# A minibinder for a DUF2511 domain-containing protein

The starting design is a helical minibinder of 82 residues that lays its second helix across a loop-rich face of a DUF2511 domain-containing protein from Pseudomonadota. All structures and binding effects here are computed, not measured.

Target: MSTKRFCISFLVCLLSACGAAGTEVSSDQFGKRWPFTVQKGIVDCKPPQSAIFITNGKSYQLNGSAMSAGYPPIDPIWRDNPEIPGTKISLGEMIRLAREHCRK

Starting design: QEYNSLEDMKEAGIRILEEMKEYSSELPDDGYEIMRQLRRPVNVLKAGSAEELEEKMKKFGGKENFVKQMKKLLNKAEKKLQ

Co-folded model of the target and the binder:
């Protein structure tokens, strides 16, 4: 850990990329952009392309690949957009974060 | 594509959802999001009575806003199927 500031030096960045079981995400981090009705969870990827959101012991689909793999639908925990009636808060940011893990 | 009635929008929405479900593993991620968002207004259009339909459309900001948003969603979805 003594080379922490130089880990563009490889250690810290590589360890984060190699060992992470997804990215922790929370309502506090994203504020109004937080798309879920639960407070926090993990976004991850099941190779080759299945983006998922893990919370309370369940893995919810975030994309079509995850839907085809049989993960439960996101709909029950997907926040309504209070500014545009009938629409939901975008999942795009969560999906992009989840897909970062497809490269592992 | 132009949609002239609620029934046209319902029929198009049902067809599009069936196609997107069939090709779900190949949908781009924004196509998946469009598909999930489209399910709710399609279910509204399946209401069993005019009273139920009008009441559910109120939750979408009324009939005019419902039609506006539904047309937008249908057009986006058609582009993702091309």
């Amino acid at each position: 850990m003594s080379t922490k500031r130089f880990c563009i030096s490889f250690l810290v960045c590589l360890l984060s990329a190699c060992g992470a079981a997804g990215t922790e995400v929370s309502s506090d981090q994203f504020g109004k952009r937080w798309p879920f009705t639960v407070q926090k969870g993990i976004v991850d990827c099941k190779p080759p392309q299945s983006a998922i959101f893990i919370t309370n012991g369940k893995s919810y689909q975030l994309n079509g690949s995850a839907m085809s793999a049989g993960y439960p639908p996101i709909d029950p925990i997907w926040r309504d957009n209070p500014e545009i009636p009938g629409t939901k808060i975008s999942l795009g940011e969560m999906i992009r974060l989840a897909r970062e893990h497809c490269r592992k | 594509q132009e949609y002239n009635s609620l029934e046209d929008m319902k029929e198009a929405g049902i067809r599009i959802l069936e196609e997107m479900k069939e090709y779900s593993s190949e949908l781009p991620d924004d196509g998946y999001e469009i598909m999930r968002q489209l399910r709710r207004p399609v279910n509204v259009l399946k209401a069993g009575s005019a009273e139920e339909l009008e009441e559910k459309m109120k939750k979408f900001g009324g009939k005019e806003n419902f039609v506006k948003q539904m047309k937008k969603l249908l057009n986006k979805a058609e582009k993702k199927l091309q």

On helix 2, the binder's Y32 lies against target Q61 to G64 and M67, while its E33, R36 and Q37 gather around target W78. Helix 1, the loop after it and helix 3 add flanking contacts. Residues belong to the binder unless marked as the target's. Each variant is built on and compared with the current lead, and its swaps carry forward only if it becomes the lead.

## Helices 1 and 2 near target M67 and S68

Problem: S25 makes a backbone hydrogen bond with target S68. What does S25K do?

Solution: The variant ranks about the same. Lysine keeps the bond, which needs no particular side chain, and also rests against target S68, apparently to little benefit.

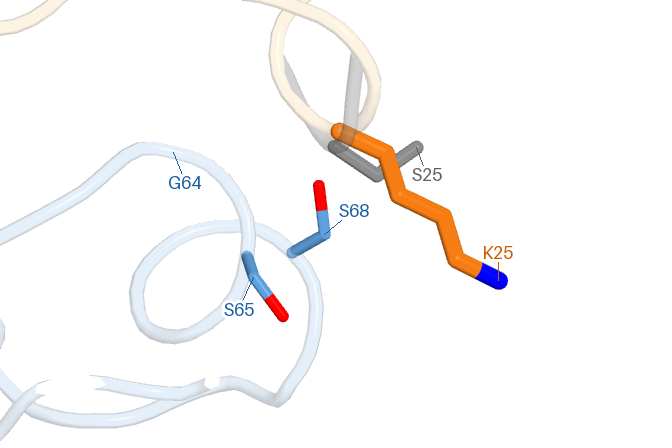
S25K beside target G64, S65 and S68, with the old side chain gray, the new one orange and target residues blue. Only one of the repeated predictions is pictured each time, with dashes for its possible hydrogen bonds; the discussion ignores those that don't recur across predictions.

Problem: Y32 hydrogen-bonds to target Q61 and covers the neighbouring residues, K59 grazes target P85 and G86, and F60 leans on target G86. How do Y32E, K59R and F60Y fare together?

Solution: They rank far worse, and the binder can no longer be placed reliably. Trading a well-packed ring for a carboxylate at 32 is the likeliest cause, though no swap is isolated.

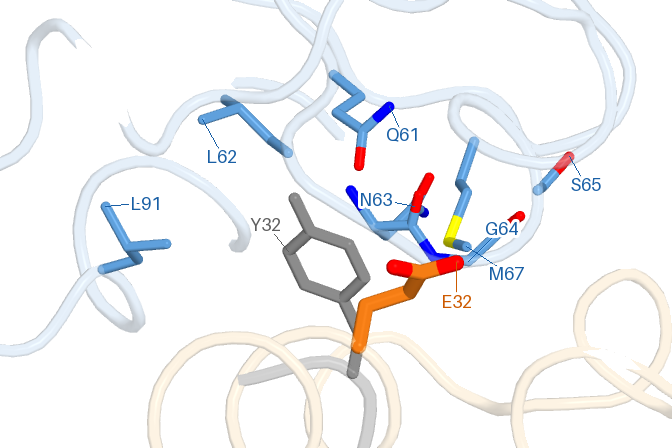
Y32E laid onto the earlier design's pose, among target Q61 to S65, M67 and L91.

Problem: S24 and S25 both hydrogen-bond to target S68, while I34 has no lasting target contact. What follows from S24A, S25I and I34V?

Solution: The ranking hardly moves. A24 now meets target G64, I25 meets target S65, and V34 stays uninvolved. The lost bonds may be worth little, or the new packing may compensate.

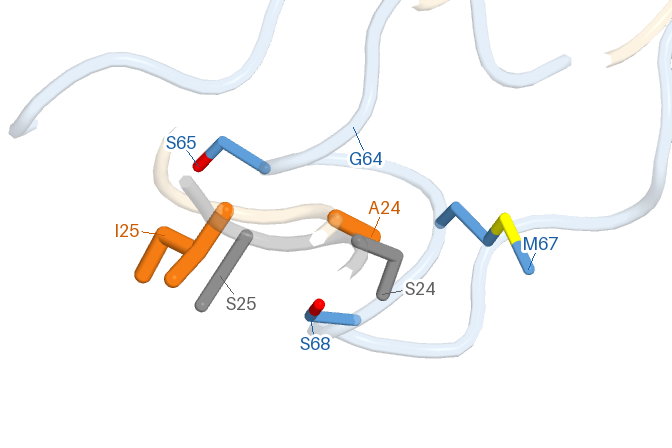
S24A and S25I near target G64, S65, M67 and S68.

Problem: M35 sits against target M67. What is expected of M35Y?

Solution: It is a better predicted binder and becomes the current lead. Y35 keeps the same partner, while Y32 gains a bond to the backbone of target Q61 and contact with target L91. Both serines lose their bonds to target S68. The stiffer, broader ring may seat helix 2 more snugly.

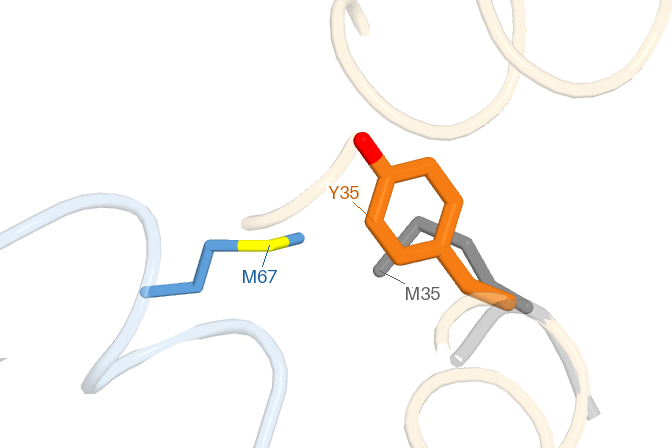
M35Y beside target M67.

## Helix 2 and its flanks

Problem: Y32 bonds to target Q61 and reaches target I74 and L91. E33 bonds to the backbone of target L91 and, like Q37, touches target W78. How does the variant Y32W, E33R, Q37L compare?

Solution: It ranks lower. W32 keeps most of tyrosine's contacts and L37 lies against target W78 and K88, but R33 loses the backbone bond and only brushes target W78. Arginine cannot accept a hydrogen bond as glutamate does, which plausibly contributes.

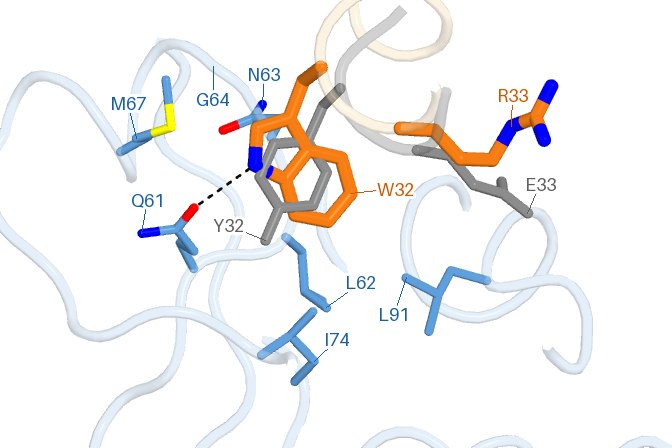
Y32W and E33R with target Q61 to G64, M67, I74 and L91.

Problem: S25 now only skims target Q49, G64, S65 and S68. What does S25K do in this setting?

Solution: Predicted binding is essentially unchanged. Lysine settles against target S68 and Y32 loses contact with target L91, seemingly minor adjustments.

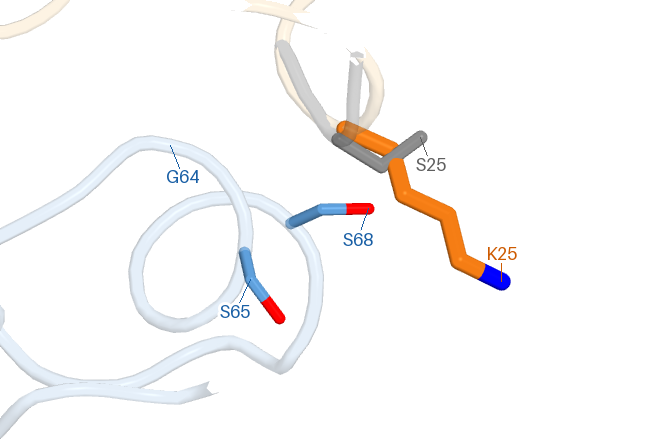
S25K near target G64, S65 and S68.

Problem: D29 bonds to target N63, touches target I95 and forms a salt bridge with target R99. Y32 and E33 bond to target Q61 and L91, respectively. What comes of D29H, Y32V and E33Q?

Solution: This variant is a far poorer predicted binder, with no dependable binding geometry. Valine is probably too small to cover tyrosine's patch, although removing two negative charges may also matter.

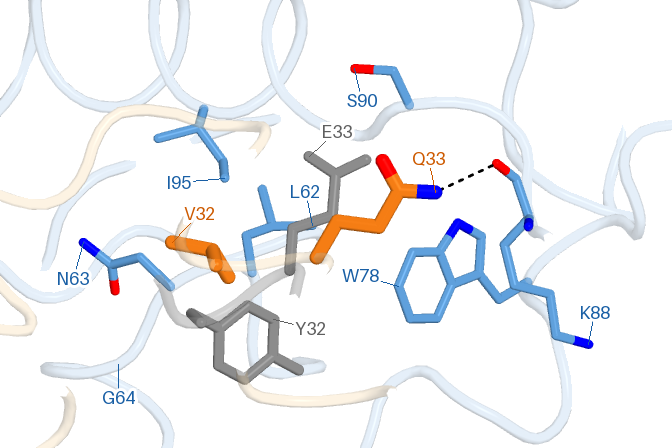
Y32V and E33Q with target L62 to G64, W78, K88, S90 and I95.

Problem: R40 bonds to the backbone of target G86 and lies against target K88, a like charge. F60 touches target G86, and Q69 grazes target I84 and T87. Where do R40W, F60I and Q69L rank?

Solution: They rank worse. I60 touches target P85 and G86, and L69 also reaches the latter, but W40 finds no stable partner. Arginine's bond and packing may outweigh its charge repulsion, though the other swaps could share the blame.

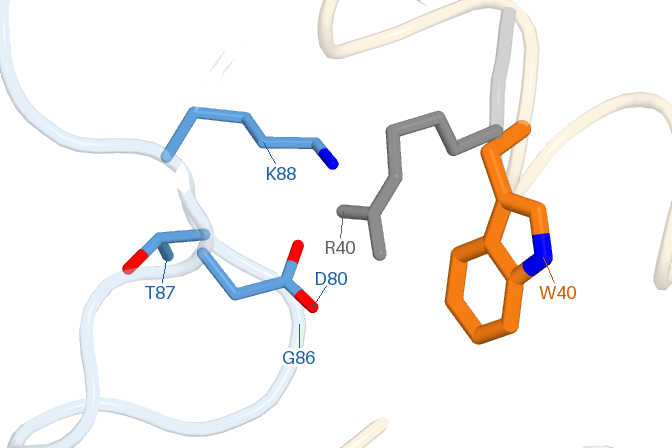
R40W near target D80, G86, T87 and K88.

## The rim around target N63 and S65

Problem: S24 lightly touches target G64, S65, M67 and S68, and D29 pairs with target N63 and R99. What is the effect of S24A with D29N?

Solution: The variant ranks level with the current lead. A24 remains marginal, and N29 keeps only the contact with target I95. The hydrogen bond and salt bridge look dispensable here, perhaps because water competes for them.

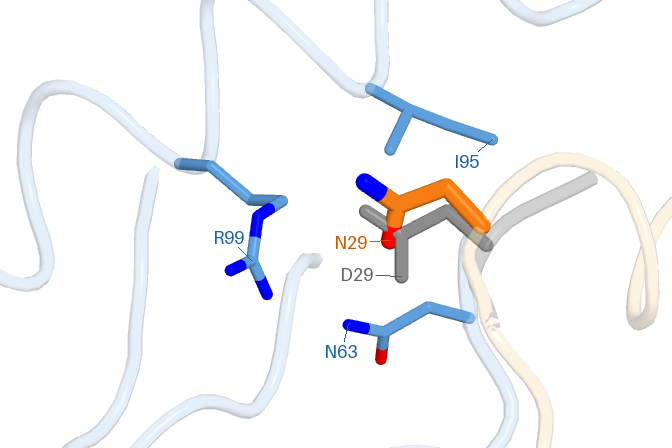
D29N with target N63, I95 and R99.

Problem: S25 makes glancing contact around target S65 and S68. What happens with the much larger S25W?

Solution: The swap is expected neither to help nor to hurt. Tryptophan also just skims the surface, suggesting there is no pocket here to fill.

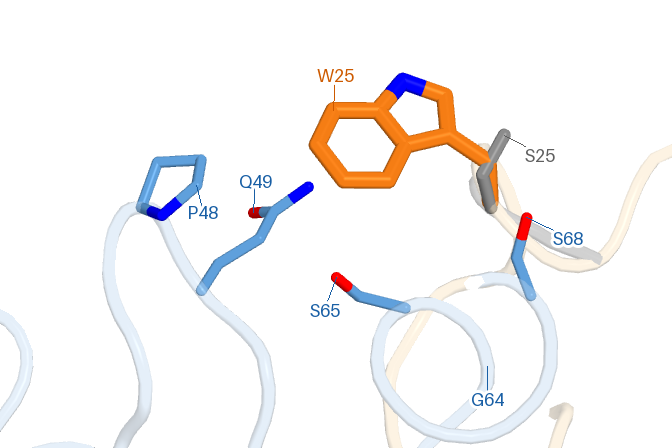
S25W near target P48, Q49, G64, S65 and S68.

## Target W78 and the loop around G86

Problem: Q37 rests on target W78. How does Q37D fare?

Solution: It ranks worse. D37 scarcely reaches target W78 and K88, and Y32 loses its bond to the target Q61 backbone and its contact with target G64. A short, charged side chain probably covers the indole ring poorly.

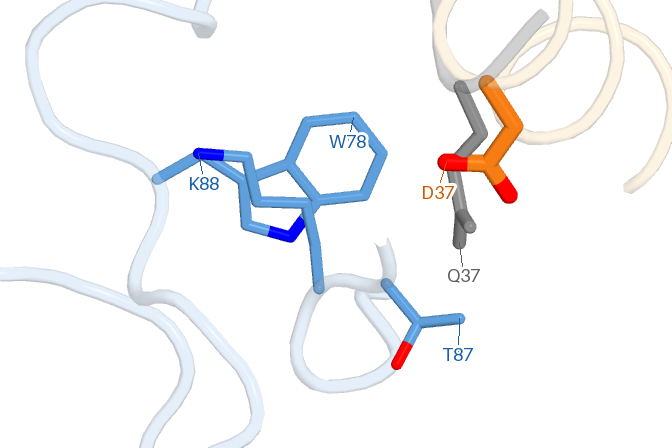
Q37D with target W78, T87 and K88.

Problem: F60 lies against target G86, and G61, in the following binder loop, grazes target P85. What if F60Q and G61F move the ring along by one residue?

Solution: The variant ranks far lower, and no trustworthy pose emerges to explain why. Lost packing at 60 or lost glycine flexibility at 61 could be responsible.

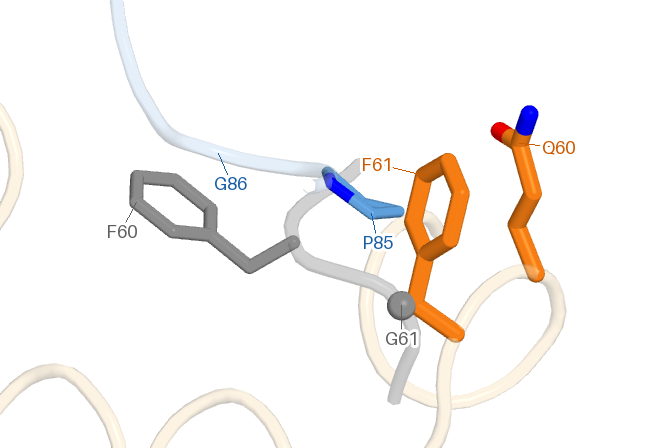
F60Q and G61F laid onto the earlier design's pose, beside target P85 and G86.

## The edges of the interface

Problem: S24 brushes the target between G64 and S68, while L27, in the loop before helix 2, makes no regular target contact. What do S24A and L27E bring?

Solution: The pair ranks higher and becomes the current lead. A24 only grazes target G64, and E27 stays off the target. Q69 gains contact with target I84, while Y32 loses its bond to the target Q61 backbone. These contacts do not explain the gain. Earlier variants containing S24A ranked level, which hints at L27E without isolating it.

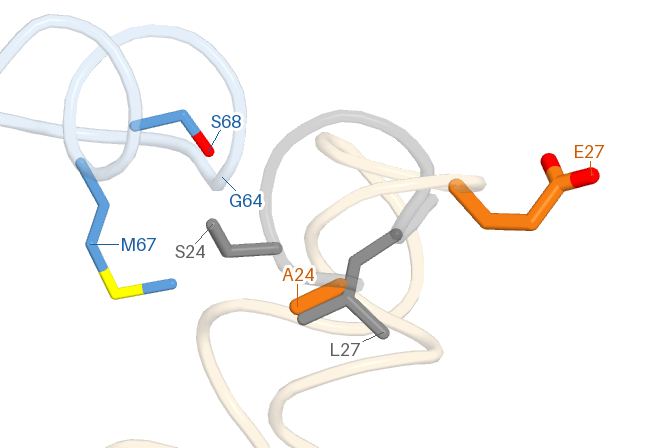
S24A and L27E with target G64, M67 and S68.

Problem: S25 just reaches target S68, and neither P41 nor V42 holds a target contact. How do S25K, P41Y and V42L compare?

Solution: They rank better, and this variant takes over as the current lead. Y41 bonds to the backbone of target G86, K25 remains peripheral and L42 stays off the target. R39 loses a salt bridge with target D75, and Q69 leaves target I84. Since S25K alone was neutral, the gain may come from the new bond, from removing a helix-straining proline or from internal packing by L42.

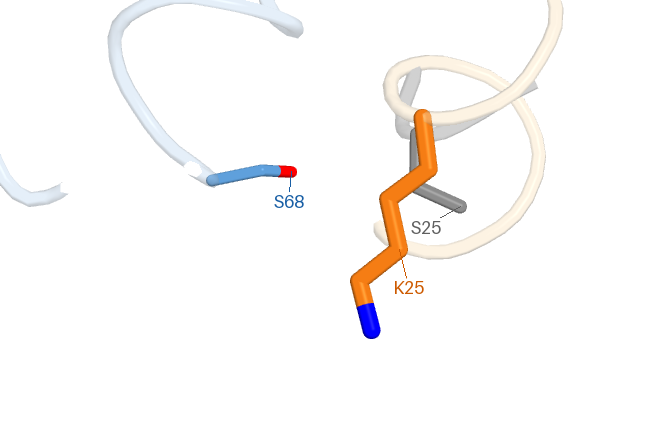
S25K beside target S68.

## Helix 2 against target D75 to L91

Problem: E33 touches target W78, S90 and L91, bonding to the backbone of the last. R36 lies on target W78 and forms a salt bridge with target D75. What is expected of E33D and R36I?

Solution: Together they are expected to hurt. Both new residues touch target W78, but both polar links vanish, although R39 regains its bridge to target D75. Aspartate is probably too short for the backbone bond, and isoleucine cannot pair with a charge. Their shares of the loss are unknown.

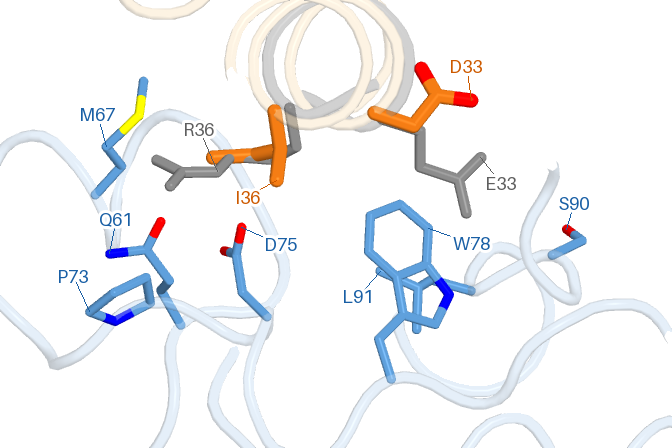
R36I and E33D with target residues including D75, W78, S90 and L91.

Problem: R40 and Y41 both bond to the backbone of target G86, with R40 close to the positive target K88. What do R40D and Y41L do?

Solution: The variant ranks far worse. Both bonds disappear, D40 sits near the negative target D75, and L41 has no lasting partner. Q37 also loses its packing, and D29 its salt bridge. Repulsion and the lost bonds together probably unseat helix 2.

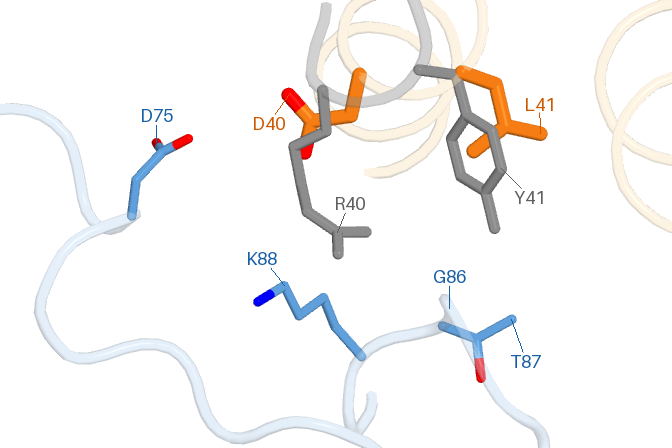
R40D and Y41L with target D75, G86, T87 and K88.

## The whole interface

The best design carries S24A, S25K, L27E, M35Y, P41Y and V42L. It ranks far better than the start, and its interface is predicted with confidence.

Final design: QEYNSLEDMKEAGIRILEEMKEYAKEEPDDGYEIYRQLRRYLNVLKAGSAEELEEKMKKFGGKENFVKQMKKLLNKAEKKLQ

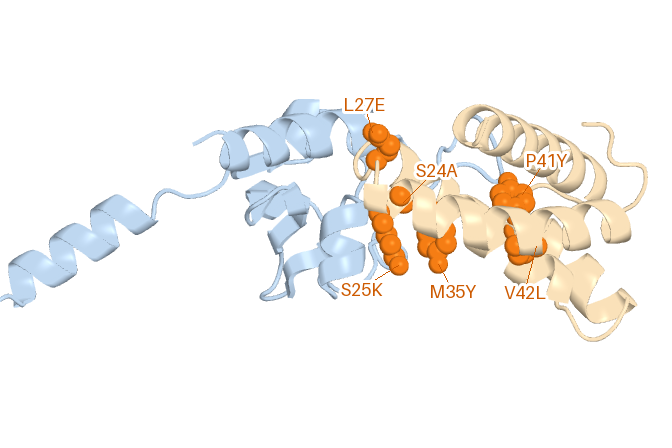
The final complex, with the target pale blue, the binder pale orange and side chains that differ from the start as orange spheres.

The predictions favor a binder whose helix 2 carries the interface. Near target Q61 and M67, they favor tyrosine at 32 and 35. Around target W78, they favor long polar side chains: glutamate at 33 to reach the target L91 backbone, arginine at 36 to pair with target D75, and glutamine over aspartate at 37. At the target G86 backbone, they favor hydrogen-bonding arginine and tyrosine at 40 and 41, with F60 and G61 retained nearby. Of these preferences, only those at 35 and 37 rest on single swaps.

Positions 24 and 25 appear tolerant, and 29 accepts asparagine. The predictions argue against small or acidic residues at 32, shortening or reversing the charge at 33, aspartate at 37 or 40, and exchanging the polar links of 36, 40 and 41 for hydrophobic bulk.